# A nanobody against a helix and its flanking loops on ThiS

A surface that mixes carboxylates, small nonpolar side chains and exposed backbone poses a chemical problem: a binder must cover the nonpolar parts while compensating the polar groups for the water they lose. The target here, thiamine biosynthesis protein ThiS from Planctomycetota, offered such a site along a helix and nearby loops.

Target sequence: MKIRVVVTGRNYHTASPLPEAIDLEPSQGVDDALAVLASHLPEDQSFPASCLLVVSGQHLGTISEHRSCELRDGDELALIAPVAGGC

Starting nanobody: QVKLEESGGGLVQAGGSLRLSCAASGSIYSFRTIGWFRQAPGKEREFVADIEIILKKKYYADSVKGRFTIYRDNYKNTVYLQMNSLKPEDTAVYYCNAEGLSNREQYWGQGTQVTVSS

Structure prediction before any mutation:
Amino acid sequence: MKIRVVVTGRNYHTASPLPEAIDLEPSQGVDDALAVLASHLPEDQSFPASCLLVVSGQHLGTISEHRSCELRDGDELALIAPVAGGC
Amino acid sequence: QVKLEESGGGLVQAGGSLRLSCAASGSIYSFRTIGWFRQAPGKEREFVADIEIILKKKYYADSVKGRFTIYRDNYKNTVYLQMNSLKPEDTAVYYCNAEGLSNREQYWGQGTQVTVSS
């Protein structure tokens, strides 16, 4: 399945260059998507733990503490920086 | 099949340093955590340090904070434990441990002996 990716926030250098879409196996979920995105970051960078997760308009919580969500082909995963933290 | 291979153990004098390596057979991004436990003779296996892979957060047992540093090399799919200011009580078999990202299964290496002489 193909998942669209949107990263927003004031900390542009931690968000770039990330893929705008990722491919996942049908049994994979949000944590698998996060792992793929994390693998694209430089070794000394990570997303803020407080970064919000939204899947196709459904708020899941933060990267550090969120509920699970079944992903479907064409879903959008959004990582949204809190005002103080940035993604 | 997931394989974890430790290396870098040996005999060292008190106050000395060692660096342990744990090489994973695949991408470390298939794990939720990867790190180190140790077991001294007659004692239970105890946590030493680990890294959360997605957030890259590091955790240390109180007994090793300030002396041990865990870090990773993404190119080699390897996690390192730098052990400084070693003490005789650090003598143990050190095991690499990882938790699978999706399946939450625990993976263990064979262990490497660290012996700190006074």

Every structure and binding outcome below was predicted, with no experimental affinity measurement behind it. Residues are numbered sequentially along each chain, rather than by an antibody convention. Each variant was made from, and compared with, the template, meaning the best design so far.

In the starting model, binder Y29 and R32 in CDR1 faced the target helix, with R32 forming a salt bridge to target D31. Binder I54, L55 and K56 in CDR2 spanned the helix and loops, while L101 and S102 in CDR3 met the helix's acidic end.

## The helix and its acidic end

Per the model, L101→F probably impaired recognition of ThiS severely. The CDR3 leucine had rested against target D31 and D32, whereas the variant could not be placed reliably. A larger, more rigid ring may have been hard to accommodate in this template.

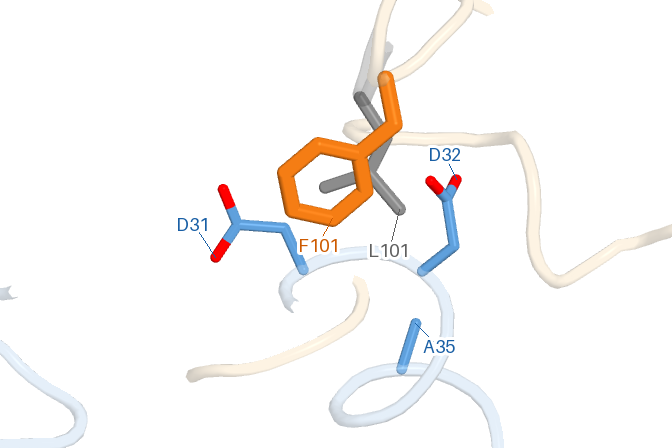
L101→F beside target D31, D32 and A35, with the old side chain gray, the new one orange and target residues blue. Dashes in these pictures mark polar contacts in a single prediction; a bond that most other predictions lack is treated as absent in the text.

Y29→N + I54→Q + S102→A rendered the binder far less potent than the template in the prediction. Binder Y29 had covered target A35, A38 and S39, I54 had touched L34 and A35, and S102 had hydrogen-bonded to D32. The mutations exchanged nonpolar surface for amides and removed a hydroxyl. No dependable complex emerged, and their effects could not be separated.

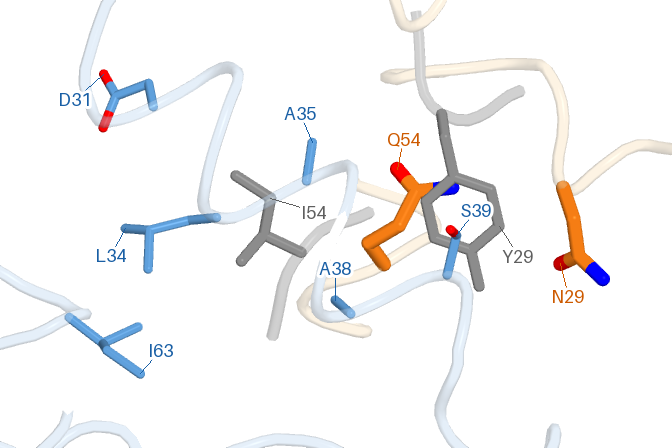
I54→Q and Y29→N with target L34, A35, A38 and S39.

Modelled engagement of ThiS by the K57→E + K58→P + L101→F variant waned sharply. In CDR2, K57 had only grazed target A49, and K58 had no steady partner. The binding geometry became uncertain, but L101→F had done that alone, so the cost of the charge reversal and the proline remained unknown.

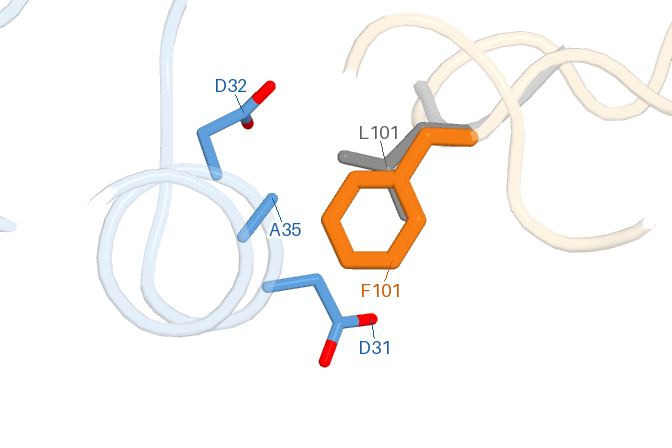
L101→F near target D31, D32 and A35, with the variant overlaid on the template's pose.

## The target loops and the middle of the helix

For L55→M, the prediction was a probable impairment. Binder L55 had contacted target A49, I63 and S64 and made a backbone hydrogen bond to S46. Methionine retained only the A49 and I63 contacts, suggesting that branched leucine seated this part of CDR2 better than a flexible, linear chain.

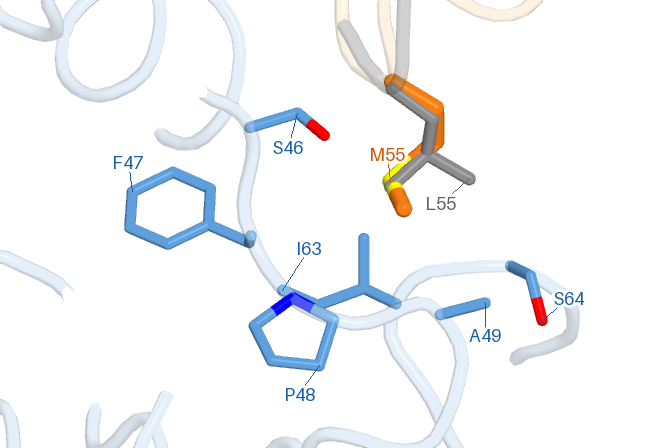
L55→M among target S46, A49, I63 and S64.

For the Y29→E variant, binding was expected to be much weaker than the template's. Tyrosine had lain across target A35, A38 and S39, and with glutamate the binder found no convincing position. These residues offered no positive charge to repay the likely cost of dehydrating a carboxylate.

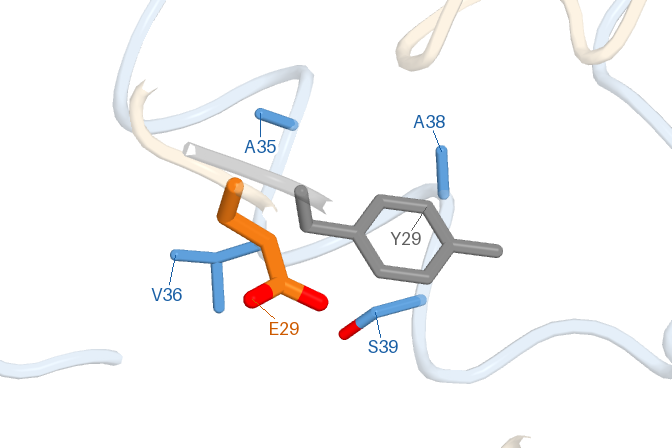
Y29→E facing target A35, V36, A38 and S39.

Set against the template, I54→V was computed to be far worse. Binder I54 had fitted against target L34 and A35, but the valine variant gave no trustworthy arrangement. Valine kept the branching and lacked just one methylene, so reach probably mattered here.

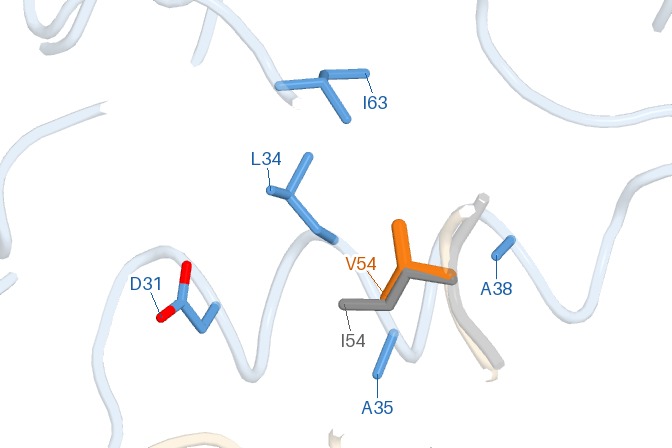
I54→V near target D31, L34 and A35.

According to the model, Y29→R + I54→T + L101→F probably did great harm to recognition. The original side chains had all lain along the target helix, between D31 and S39. Adding charge, a hydroxyl and bulk together left the complex unresolved, with no single cause identifiable.

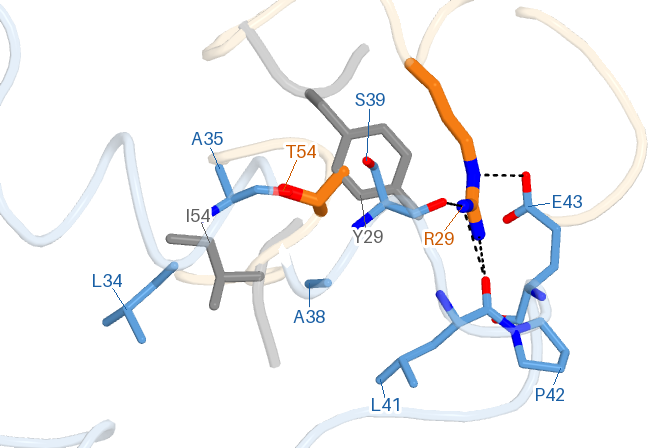
I54→T and Y29→R with target L34, A35, S39 and E43.

K56→R appeared in the calculation to make the binder much less potent. Binder K56 had donated hydrogen bonds to the backbone of target P42 and Q45 while leaning on S46. Arginine preserved the charge but yielded no secure placement, perhaps because its broad, flat guanidinium fitted those carbonyls less well than a compact ammonium group.

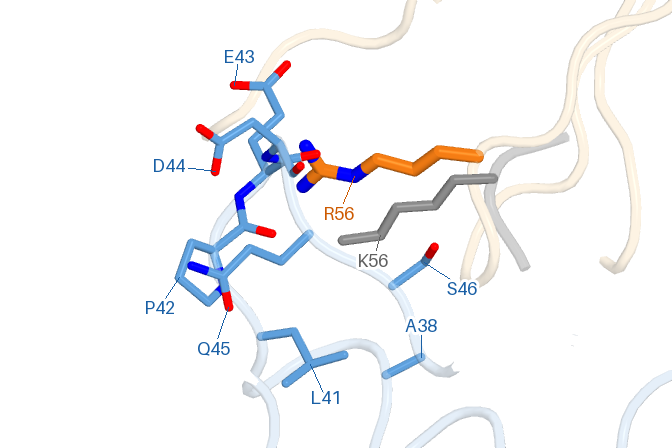
K56→R near target P42, Q45 and S46, superimposed on the template's pose.

Predicted engagement by the Y29→L variant intensified. Of tyrosine's contacts with target A35, A38 and S39, leucine kept only S39. Meanwhile binder K56 settled against target A38 and gained hydrogen bonds to the backbone of A38 and L41. The smaller residue in CDR1 may have given this lysine room to approach more closely. The variant became the template.

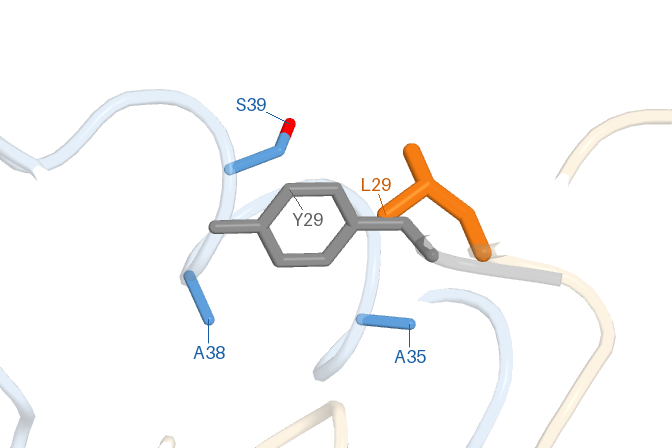
Y29→L beside target A35, A38 and S39.

## CDR1 and CDR2 along the helix face

L29→P + I54→P + K57→R amounted to a probable, large impairment in the model. Binder L29 had touched target S39, I54 in this template had reached D31 as well as L34 and A35, and K57 had brushed A49. No credible complex remained. The prolines could have distorted both binder loops, although no mutation was isolated.

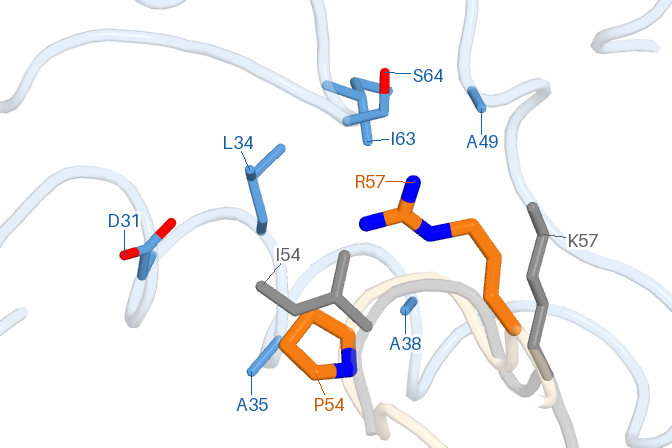
I54→P and K57→R with target D31, L34, A35 and A49.

With L29→R, expected binding was far weaker than the template's. Leucine's contact with target S39 gave way to an undefined binding mode. Since glutamate had also fared badly, this binder position seemed to suit a hydrophobic residue better than a charge of either sign.

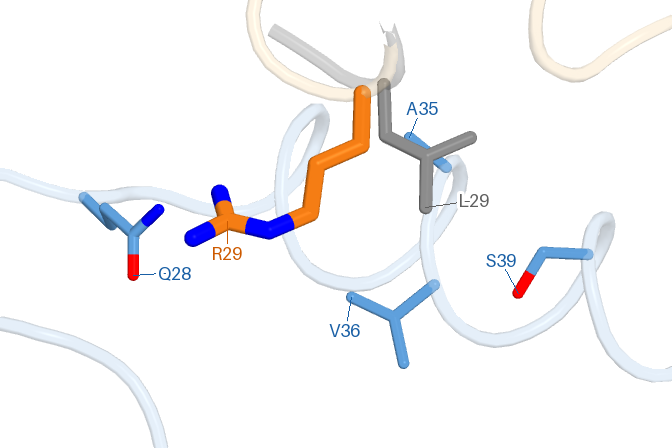
L29→R near target A35, V36 and S39, overlaid on the template's pose.

Compared with the template, L29→Y + T33→N + L101→F came out far worse in the prediction. It restored a ring opposite target S39, introduced another by D31 and D32, and altered CDR1 residue T33, which had no lasting target contact. The model could not settle on a complex. Undoing Y29→L plausibly contributed, but its share was unknown.

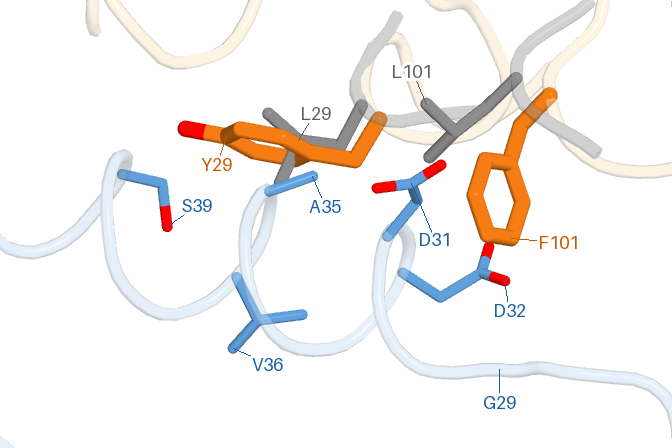
L101→F and L29→Y near target D31, D32 and S39, placed on the template's pose.

Per the model, I54→F + L101→H + S102→N probably weakened recognition greatly. Rings replaced the aliphatic side chains covering target D31, D32, L34 and A35, and an amide replaced the hydroxyl bonded to D32. The binder's orientation became doubtful, with crowding along the helix one possible explanation.

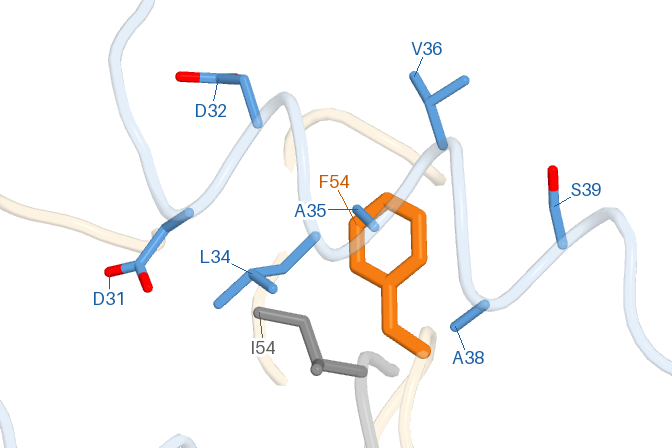
I54→F near target D31, L34 and A35, superimposed on the template's pose.

I54→V, now alongside L29, again left the binder far less potent by prediction. Valine still touched target L34 and A35 but no longer reached D31, and binder R32 lost its salt bridge to D31. Isoleucine's extra carbon apparently helped to position the binder at this end of the helix.

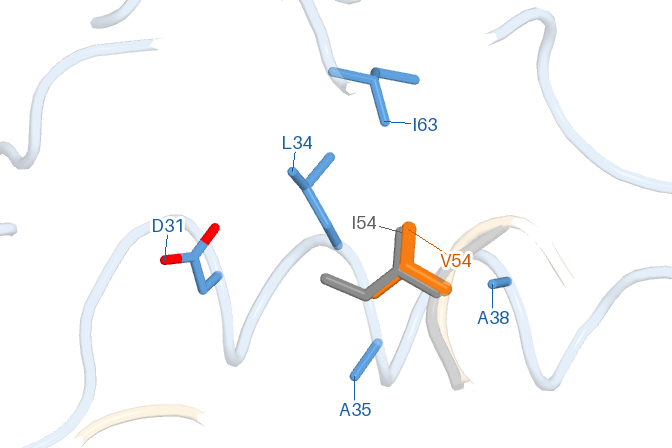
I54→V against target D31, L34 and A35.

Computed engagement by the I54→T variant fell steeply. Like valine, threonine kept target L34 and A35 and lost D31, although here the binder's R32 salt bridge was not among the losses. The shortened side chain was thus the likelier common cause, and a hydroxyl beside nonpolar residues may have added a penalty.

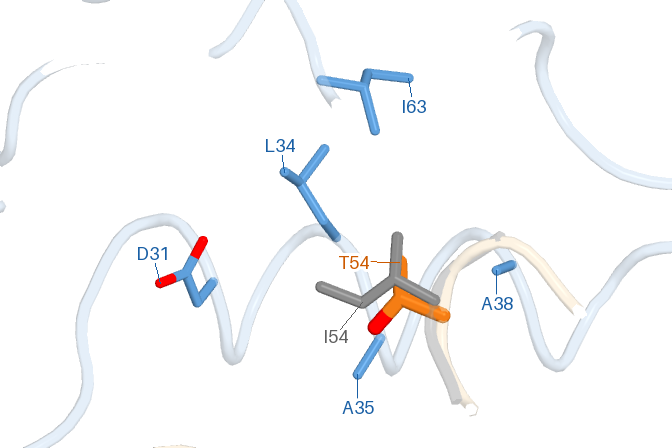
I54→T against target D31, L34 and A35.

For L29→I + I53→V + I54→L, the model indicated a probable, severe impairment. Binder L29 had met target S39, I53 had skimmed A35, and I54 had covered D31, L34 and A35. All stayed aliphatic, yet no reliable fit was found, suggesting that shape mattered beyond hydrophobicity at one or more of these positions.

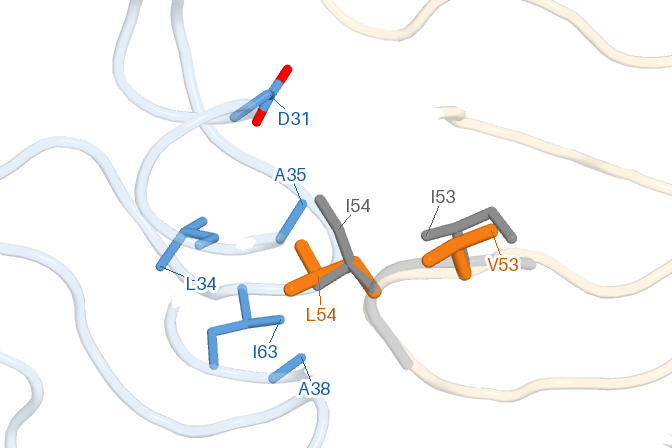
I54→L and I53→V with target D31, L34, A35 and A38.

## CDR2 and CDR3 at the acidic edges

For K56→S + L101→E + S102→D, binding was expected to be far below the template's. Serine was presumably too short for lysine's bonds to the backbone of target A38, L41, P42 and Q45. The new CDR3 carboxylates, at positions that had faced target D31 and D32, invited repulsion. Either effect could explain why no well-defined complex appeared.

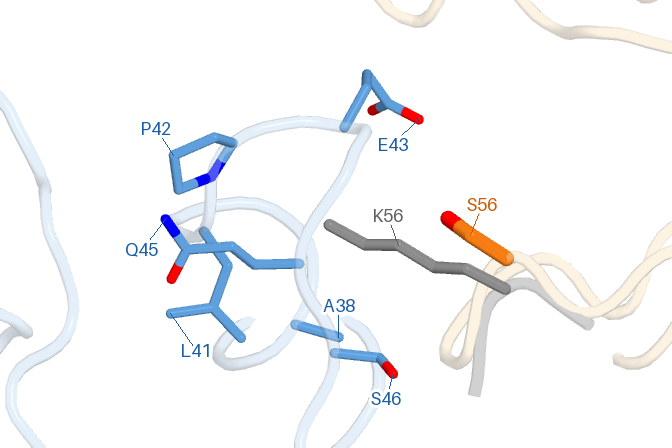
K56→S near target A38, L41, P42 and Q45, overlaid on the template's pose.

Relative to the template, I53→T + L101→F + N103→H was predicted to be far better. Binder T53 rested on target A35, which isoleucine had scarcely reached, and F101 added A35 to leucine's contacts with D31 and D32. In CDR3, H103 had no steady partner, like the asparagine before it. Binder K56 gained contact with target E43, while R32 lost its salt bridge to D31.

Every earlier variant carrying F101 had fared badly. The smaller T53 may have made room for the ring over target A35, but the contacts did not establish this, and no single mutation could take the credit. All three were kept.

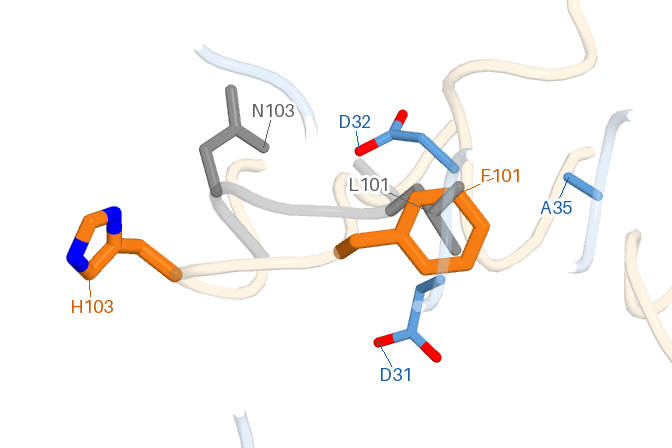
L101→F and N103→H with target D31, D32 and A35.

## The interface as a whole

The best design carried Y29→L + I53→T + L101→F + N103→H and was predicted to bind far better than the starting nanobody. Its confidently modelled interface also involved the framework: binder R72 formed a salt bridge with target E43, and N74 hydrogen-bonded to the same residue.

Final sequence: QVKLEESGGGLVQAGGSLRLSCAASGSILSFRTIGWFRQAPGKEREFVADIETILKKKYYADSVKGRFTIYRDNYKNTVYLQMNSLKPEDTAVYYCNAEGFSHREQYWGQGTQVTVSS

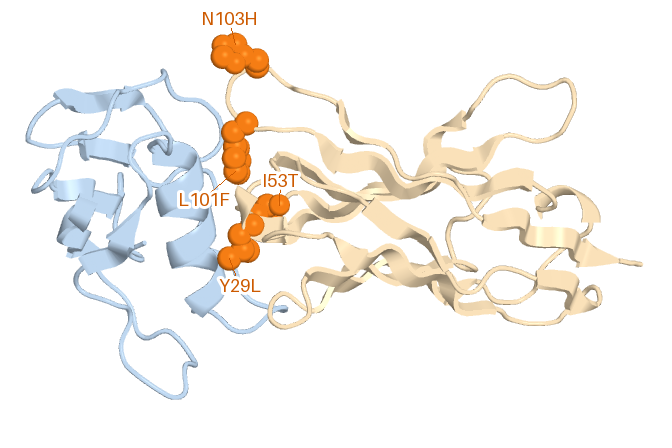
The whole final complex, with the target pale blue, the binder pale orange and side chains that differ from the start as orange spheres.

The predictions favored a binder centered on CDR2, with isoleucine at 54 spanning target D31, L34 and A35, leucine at 55 against A49, I63 and S64, and lysine at 56 bonding to backbone carbonyls. Around this core they preferred leucine at 29 beside target S39, and phenylalanine at 101 over the start of the helix only when accompanied by T53 and H103. The best design also supplied polar partners for target E43, while doing without the binder's R32 salt bridge.

They disfavored charge at binder position 29, shorter side chains at 54, methionine at 55 and arginine at 56. Prolines in the binding loops and acids facing target D31 and D32 also looked unfavorable, though only in combined mutations. At this site, even chemically conservative replacements were predicted to weaken binding when they altered the shape of the CDR2 core.